# Mutating a minibinder against a Sphingomonadaceae phosphoribosyltransferase

The target is a phosphoribosyltransferase from Sphingomonadaceae.

Target sequence: MNLHGIVYYRGKKTDAWDDQWRGEDYSARNLVKGLKGLTFNGSSTVTVGSTSYSISDTVEGRANALTVASIVIAGKIYGAGYKEVAIVPVPSSSHTDPSGMFVGRRIADAIQSLTDGKYTSSPVLYFHEAMPKSAGGGTRNPYLIQANLRFDGGQSLPASAVLIDDVCTTGAHLKAAQRFLSALGLQVADSFVVGRTARERPNSMFKVDIEEIDTSPGLFG

Starting minibinder: SVSVSVESDDGNVEVNVQVFVPPFDDDDIVIMVILLVKFNGDDRKVVVFAKVSKDDDDVVEVKDLDVFSSKGGRSRLRLTIKVSSDDDD

Folding the sequences together gives this model.
Amino acid sequence: MNLHGIVYYRGKKTDAWDDQWRGEDYSARNLVKGLKGLTFNGSSTVTVGSTSYSISDTVEGRANALTVASIVIAGKIYGAGYKEVAIVPVPSSSHTDPSGMFVGRRIADAIQSLTDGKYTSSPVLYFHEAMPKSAGGGTRNPYLIQANLRFDGGQSLPASAVLIDDVCTTGAHLKAAQRFLSALGLQVADSFVVGRTARERPNSMFKVDIEEIDTSPGLFG
Amino acid sequence: SVSVSVESDDGNVEVNVQVFVPPFDDDDIVIMVILLVKFNGDDRKVVVFAKVSKDDDDVVEVKDLDVFSSKGGRSRLRLTIKVSSDDDD
Repeated sequence: MNLHGIVYYRGKKTDAWDDQWRGEDYSARNLVKGLKGLTFNGSSTVTVGSTSYSISDTVEGRANALTVASIVIAGKIYGAGYKEVAIVPVPSSSHTDPSGMFVGRRIADAIQSLTDGKYTSSPVLYFHEAMPKSAGGGTRNPYLIQANLRFDGGQSLPASAVLIDDVCTTGAHLKAAQRFLSALGLQVADSFVVGRTARERPNSMFKVDIEEIDTSPGLFG
Repeated sequence: SVSVSVESDDGNVEVNVQVFVPPFDDDDIVIMVILLVKFNGDDRKVVVFAKVSKDDDDVVEVKDLDVFSSKGGRSRLRLTIKVSSDDDD
């Protein structure tokens, strides 16, 4: 499964990043933090095409983070060859009510609105029980994550889908979601995240390389 | 540079155009066009994508779109997307 991202993101304070941050380092951080509703100081400007968006720790600044993420991910979905597709958001660690709101669903819903339903929000996944948060050292075992995933029987399984999430750290949640959907007969070839964590500061924060997540079953396991 | 024009077969259609060029890769350009269409008292949103190679010179994409009113009218829009190889540096 291919992994697409908008920005690199510093996953841990202990990661060895240069202490002298560039403007784009703050812009990438603020985009991810604004999207997640986390606190941060200052503001950043992110430009998409000819439009500039101010991203700050305000209602408007957070709405702009969502707008930027939605535009760029919609463009990446199209660039990957999808004219129409369902977007399946990976559930947040506390998403146990299938009708509940979570960050992945907020992004999927915004893309559906932006694209007038060419890309549809399909929040069909939830957890049976709350999972440990990834930022707090949550599980990296895709088999344990997959065992806790549930399909919302009140919804229909889409004919084709892509995965979406806010941040990718190890890829364990994306792998688990892909394996879970594959077991239901739905193959997912592409996943899209806003922030891809990096252990070292990359030369460009807004040029995220496409990666492969190995979702094949192990030969012996 | 990117330019977008819209033609309608019905003079009672008002169209506002927004163009986005989201970052994609080094070889290709993705263009997202949002049309805000006012037709027979209805507001409609139409989204159109195009993908062109950065190596191509002077690309023209033409898309024909149907817009329907809740009151039963139909209008055809012709969207033209022109991508020029002119340098912006």

Every structure and binding outcome here comes from prediction, and none from measurement.

## Step 1: F24T and V30Y

F24T replaces an aromatic loop residue with a small polar one, and V30Y enlarges a side chain on strand 3. The starting design has no reliable placement on the target, so neither old residue has known partners.

The variant comes out behind in the prediction. It is also unplaced, leaving no contacts to explain the loss, and the starting design remains the current lead.

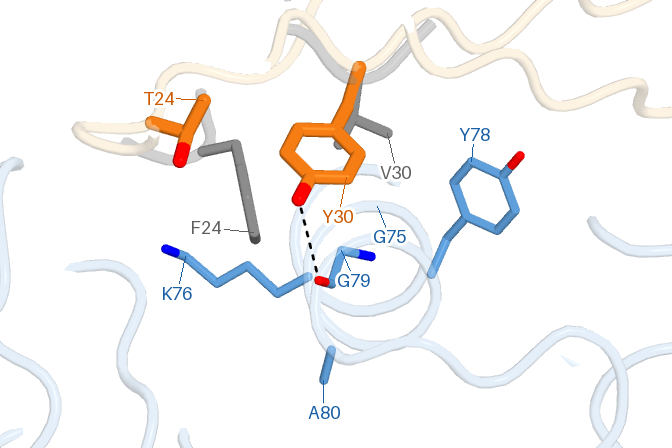
V30Y and F24T near target Gly75, Lys76, Tyr78, Gly79 and Ala80, with old side chains in gray, new ones in orange and target residues in blue. Each close-up shows one of several predicted models, with close polar atoms joined by dashes; the description keeps to bonds found in a majority of the models.

## Step 2: F24Y, L65G and L79V

F24Y adds a hydroxyl to the loop's ring, while L65G and L79V shrink side chains on strands 5 and 6. Again, the old residues have no assignable contacts.

The result is a predicted gain, and this variant becomes the current lead. It adopts a defined pose, with binder Tyr24 lying against target Lys76 and Gly79 and hydrogen bonding to the Gly79 backbone. Tyrosine plausibly suits this helix because it offers both a flat surface and a polar group. Binder Gly65 and Val79 make no lasting target contact, but they could contribute through the fold.

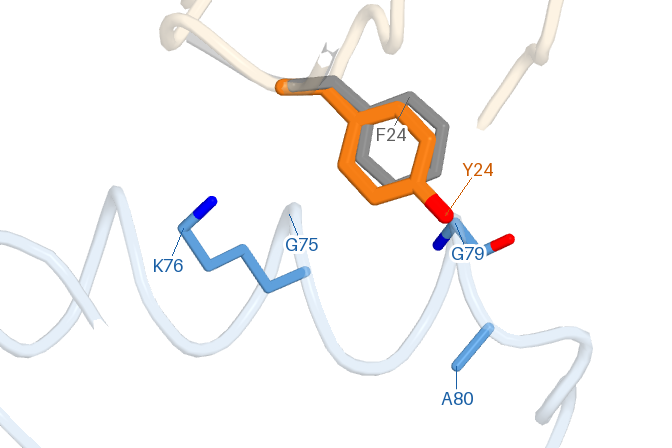
F24Y beside target Gly75, Lys76, Gly79 and Ala80.

## Step 3: M32W and K45D

Binder Met32, on strand 3, rests against target Ile71 and Leu114. Binder Lys45, on strand 4, hydrogen bonds to the backbone of target Ser113 and Leu114 and touches Asp116.

Together, M32W and K45D are predicted to be severely damaging. The pose becomes uncertain, and both are dropped. Rigid tryptophan may not fit where flexible methionine does, and aspartate would bring negative charge toward target Asp116. Either could account for the loss.

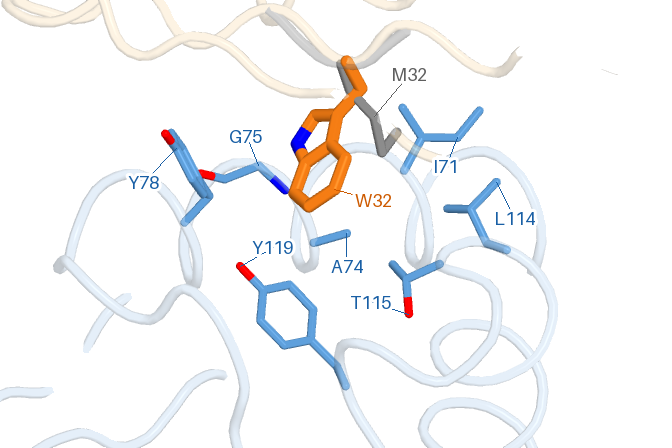
M32W laid onto the current lead's pose, among target Ile71, Ala74, Tyr78 and Leu114.

## Step 4: V21Y, Y24T and K51Q

Binder Val21, on strand 2, only grazes target Gly49. Binder Tyr24 contacts target Lys76 and Gly79, and Lys51, on strand 4, lies along target Tyr78 and Gly79. Both Tyr24 and Lys51 hydrogen bond to the Gly79 backbone.

The three mutations come out far behind in the prediction and are discarded. No dependable pose remains. Shortening both side chains that reach target Gly79 may release that part of the helix, though the added bulk at binder position 21 could also matter.

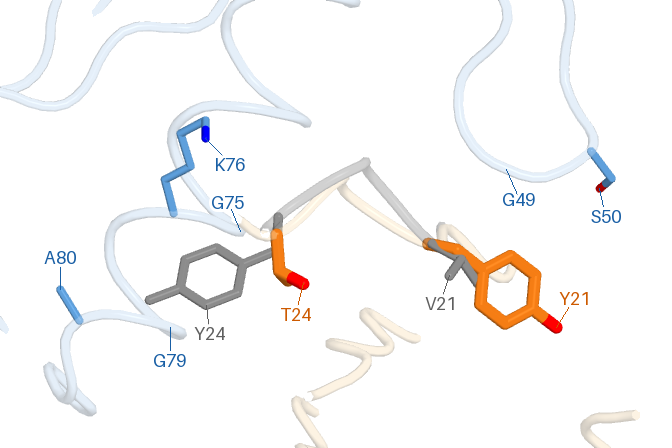
Y24T and V21Y near target Gly49, Ser50, Lys76 and Gly79.

## Step 5: D26F and F49T

Binder Asp26, in a loop, forms a salt bridge with target Lys207. Binder Phe49, on strand 4, sits against target Tyr78, Lys118 and Tyr119, with a backbone hydrogen bond to Tyr78.

A large predicted loss follows D26F and F49T, so the current lead stays. The binder can no longer be placed reliably. Phenylalanine cannot form the salt bridge, and threonine probably covers too little of the surface offered by the two target tyrosines.

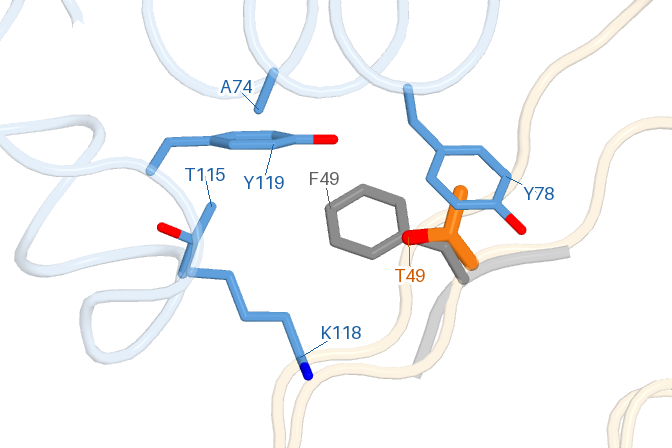
F49T laid onto the current lead's pose, near target Tyr78, Lys118 and Tyr119.

## Step 6: P22A, F49Y and K51Q

Binder Pro22, on strand 2, touches target Val72. Binder Phe49 and Lys51 share target Tyr78, with Phe49 also reaching Lys118 and Tyr119, and Lys51 reaching Gly79.

This combination is predicted to be strongly deleterious and is set aside. The pose is again unresolved. Alanine offers less surface, the new hydroxyl may crowd its neighbors, and glutamine lacks lysine's reach and charge. K51Q is common to this loss and step 4, which casts suspicion on it without isolating it.

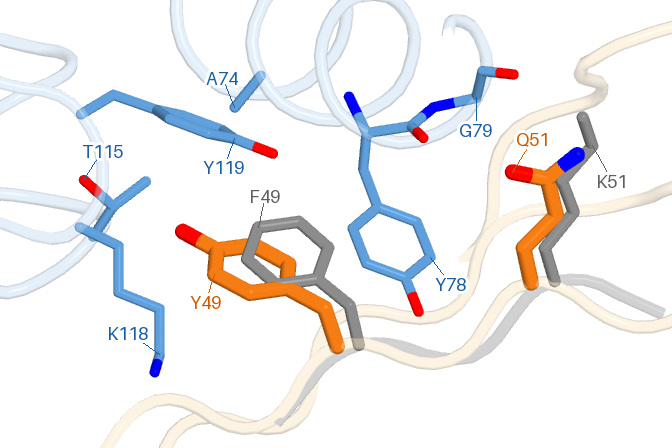
F49Y and K51Q laid onto the current lead's pose, near target Tyr78, Gly79, Lys118 and Tyr119.

## Step 7: P23Y, D26V and V30H

Binder Pro23 brushes target Val72 and Lys76, and Asp26 pairs with target Lys207. Binder Val30 nestles against target Gly75 and Tyr78.

The variant falls far behind in the prediction, and the current lead is unchanged. With no trustworthy pose, the reasons are tentative. Glycine leaves a helix surface open to close approach, and histidine may be too large or polar for the spot valine fills. Losing proline's rigidity or aspartate's charge could also contribute.

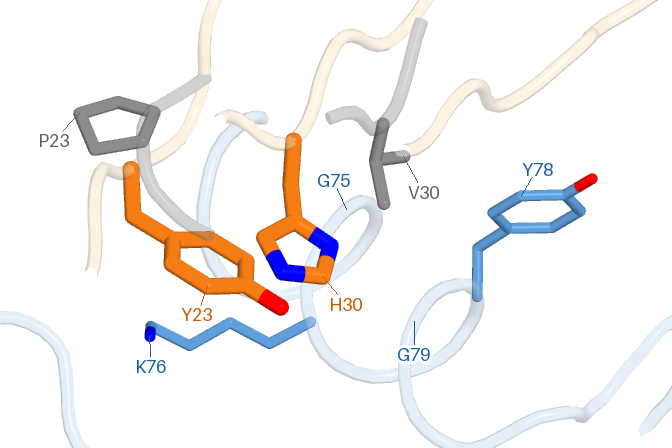
P23Y and V30H near target Gly75, Lys76, Tyr78 and Gly79.

## Step 8: P22I and Y24V

Binder Pro22 contacts only target Val72, while Tyr24 covers target Lys76 and Gly79 and hydrogen bonds to the latter's backbone. Both become branched aliphatic residues.

The pair is predicted to be highly advantageous and becomes the current lead. Binder Ile22 now spans target Ile71, Val72 and Gly75. Binder Val24 still touches target Lys76 and Gly79, without the hydrogen bond, and the Asp26 salt bridge to target Lys207 disappears. Broader nonpolar contact by isoleucine is the likeliest explanation, although neither mutation is tested alone. Those two polar interactions appear dispensable in this design.

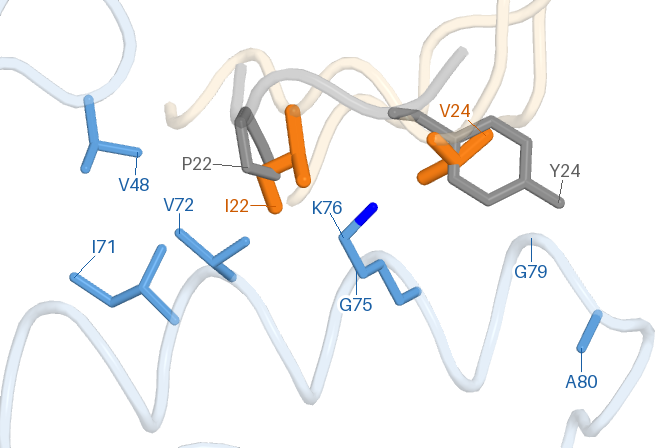
Y24V and P22I along target Ile71, Val72, Gly75, Lys76 and Gly79.

## Step 9: V24Y, A50V and S75A

V24Y restores tyrosine where valine meets target Lys76 and Gly79. Binder Ala50, on strand 4, skims target Tyr78, and binder Ser75, on strand 6, has no consistent target partner.

This variant comes out ahead in the prediction, and all three mutations enter the current lead. Binder Tyr24 now reaches target His4, Ala80 and Ile210 as well as Lys76 and Gly79. The backbone of binder Pro23 gains a hydrogen bond to target Lys76, and the Asp26 salt bridge returns. Binder Val50 and Ala75 engage the target no more than their predecessors, so the ring's wider coverage probably supplies much of the gain.

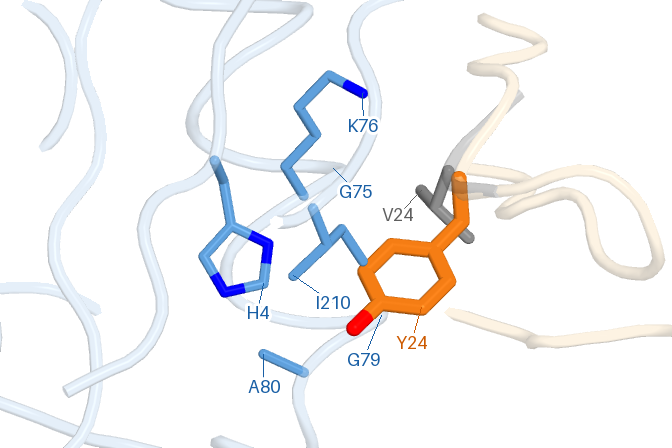
V24Y among target His4, Lys76, Gly79, Ala80 and Ile210.

## Step 10: V17A, S85K and D89N

Binder Val17 lies on strand 2, and Ser85 and Asp89 lie in the C-terminal tail. None keeps contact with the target.

The mutations are predicted to be neutral and are not kept. The new residues also stay off the interface, which probably explains why their changes in size and charge matter so little.

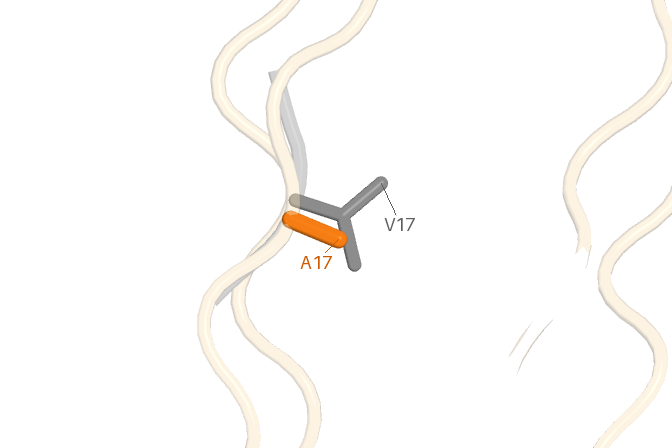
V17A, with no target residue close enough to draw.

## Step 11: D26Q and V30P

D26Q removes the charge that pairs with target Lys207. V30P puts proline into strand 3, where valine contacts target Gly75 and Tyr78.

The prediction shows a large loss, and the current lead stands. Binder Gln26 touches target Ile210 instead, while Pro30 keeps Gly75 but trades Tyr78 for Gly79. Binder Tyr24 gains hydrogen bonds to the backbone of target Gly79 and Ala80 but loses its packing against Ala80, and binder Asp25 ends up near the like-charged target Asp209.

Since step 8 manages without the salt bridge, proline is the stronger suspect: it lacks the backbone NH used in strand pairing. The charge repulsion may add to the cost.

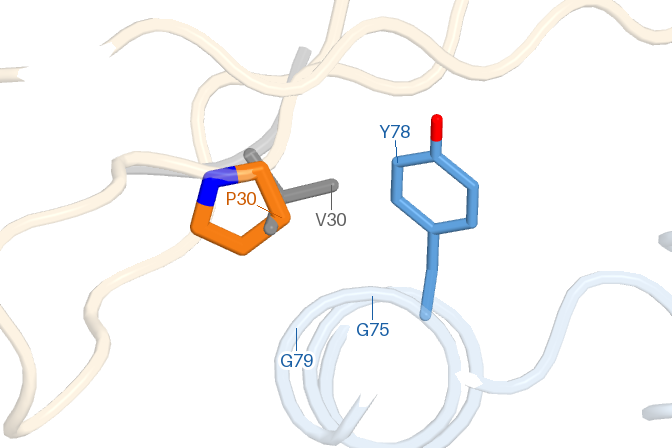
V30P beside target Gly75, Tyr78 and Gly79.

## Step 12: S53P and D89N

Binder Ser53, on strand 4, and Asp89, at the C-terminus, have no stable target contacts.

Both together are predicted to be tolerated, with no real change, and neither is carried forward. The replacements gain no partners. Proline's cost seems to depend on location, and this part of strand 4 may be forgiving because it lies beyond the contacting residues.

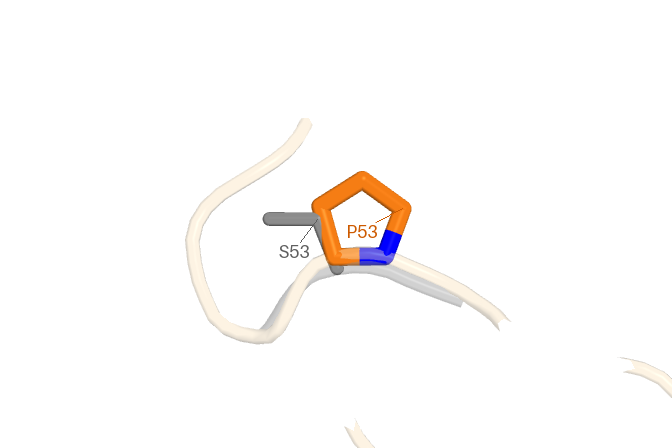
S53P, with no target residue near enough to show.

## Step 13: S3E and D58G

S3E adds negative charge to strand 1, and D58G removes it from a loop. Neither old residue holds a target contact.

The pair is predicted to be deleterious and is dropped. The new residues remain off the interface, yet it shifts. Binder Ile22 loses target Ile71, binder Ile34 loses target Leu114, and the salt bridge breaks. Meanwhile binder Phe20, Met32 and Lys45 gain contacts with target Tyr53, Ala74 and the Leu114 backbone, respectively. The contacts do not reveal how these mutations cause the rearrangement.

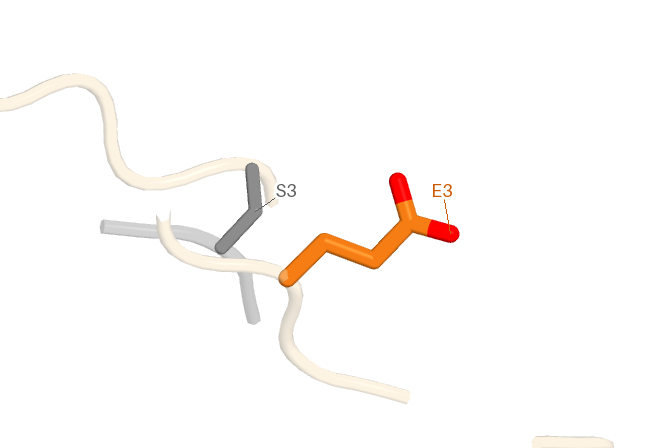
S3E, with no target residue within drawing range.

## Step 14: M32L, G73N and S85K

Binder Met32 bridges target Ile71 and Leu114. Binder Gly73, on strand 6, and Ser85 make no persistent target contact.

Here the outcome is a predicted loss, leaving the current lead in place. Binder Leu32 loses target Ile71 and only just reaches Leu114, while binder Phe49 swaps target Lys118 for Ala74. Binder Asn73 and Lys85 stay clear of the target. S85K is part of the neutral step 10, so leucine's shorter reach is the likelier cause, although G73N could affect the fold.

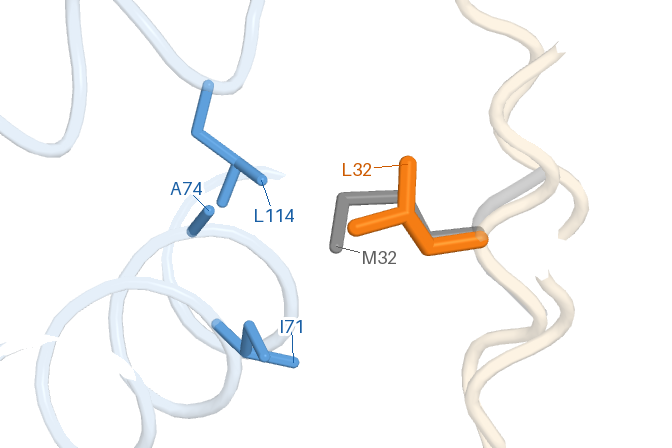
M32L near target Ile71, Ala74 and Leu114.

## Step 15: F20L and I22L

On strand 2, binder Phe20 lies against target Val48 and Ile71, and Ile22 against target Ile71, Val72 and Gly75.

The two leucines are predicted to be very damaging and are not retained. Binder Leu20 keeps phenylalanine's partners, but Leu22 keeps only target Ile71. Binder Val30 loses target Gly75, and both the Pro23 hydrogen bond and the Asp26 salt bridge vanish. Binder Met32 and Phe49 gain target Ala74, evidently without compensating. Shape seems to matter: isoleucine branches nearer the backbone than leucine and may fit this helix better. F20L could share the blame.

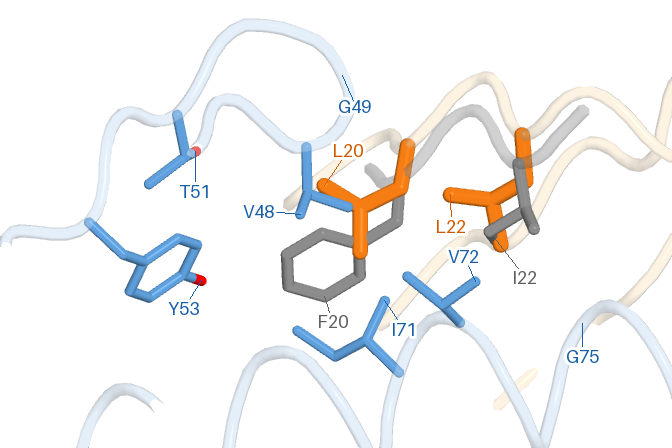
F20L and I22L near target Val48, Ile71, Val72 and Gly75.

## Step 16: I22L, K45I and V47G

Binder Ile22 covers target Ile71, Val72 and Gly75. Binder Lys45 hydrogen bonds to the target Ser113 backbone and touches Asp116, while binder Val47 rests against target Thr115 and Lys118.

This variant ends up far behind in the prediction and is discarded. No credible pose survives. I22L leaves a pose intact in step 15, so the strand 4 mutations probably add harm: isoleucine has no side-chain hydrogen bond donor, and glycine removes packing surface while loosening the strand.

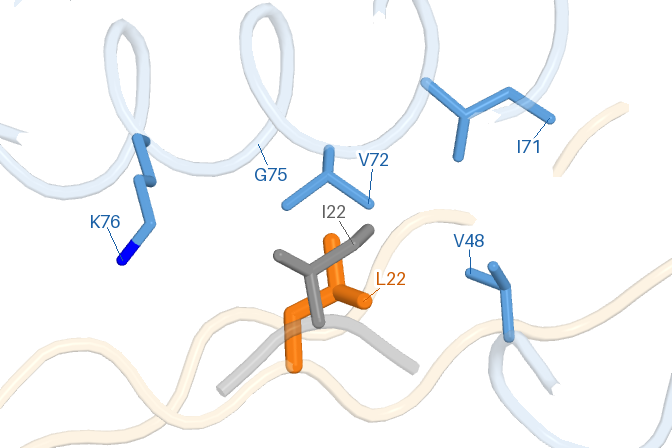
I22L beside target Val48, Ile71, Val72, Gly75 and Lys76.

## What this target wants from a binder

The best design is the one from step 9, carrying P22I, F24Y, A50V, L65G, S75A and L79V. It comes out far ahead of the start in the prediction and has a confidently modelled interface.

Final sequence: SVSVSVESDDGNVEVNVQVFVIPYDDDDIVIMVILLVKFNGDDRKVVVFVKVSKDDDDVVEVKDGDVFSSKGGRARLRVTIKVSSDDDD

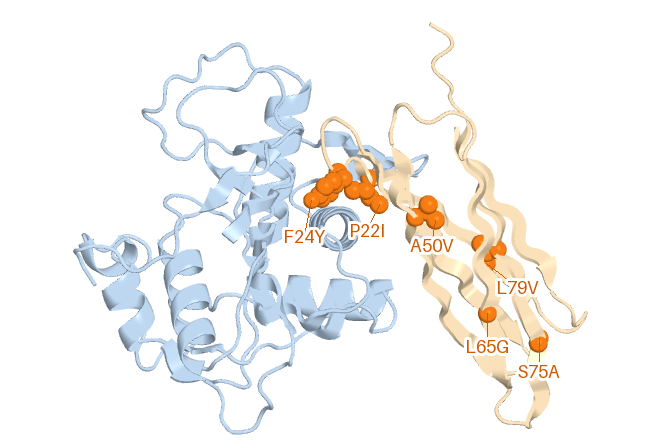
The final complex, with the target in pale blue, the binder in pale orange and side chains that differ from the start as orange spheres.

The predictions favor close nonpolar coverage of the target helix from Ile71 to Ala80, although every inference about a single position comes from mutations made in groups. Binder Phe20 covers target Val48 and Ile71, and isoleucine at position 22 spans target Ile71, Val72 and Gly75. Position 24 accepts valine, but the best design uses tyrosine to reach from target Lys76 and Gly79 to His4, Ala80 and Ile210. On binder strand 3, compact Val30 suits target Gly75 and Tyr78, long and flexible Met32 links target Ile71 to Leu114, and Ile34 also meets Leu114.

On binder strand 4, the predictions favor keeping nonpolar Val47 against target Thr115 and Lys118, and aromatic Phe49 against target Tyr78, Lys118 and Tyr119. Long hydrogen bond donors flank them, with binder Lys45 reaching the target Ser113 backbone and binder Lys51 the Gly79 backbone. Binder Pro23 and Asp26 add polar links to target Lys76 and Lys207, though the salt bridge appears optional.

The predictions disfavor variants with leucine at binder positions 20, 22 or 32, threonine at 24, proline or a bulky ring at 30, tryptophan at 32, or replacements for Lys45, Val47, Phe49 and Lys51. Positions away from the interface are often more permissive, but even these can shift the modelled fit.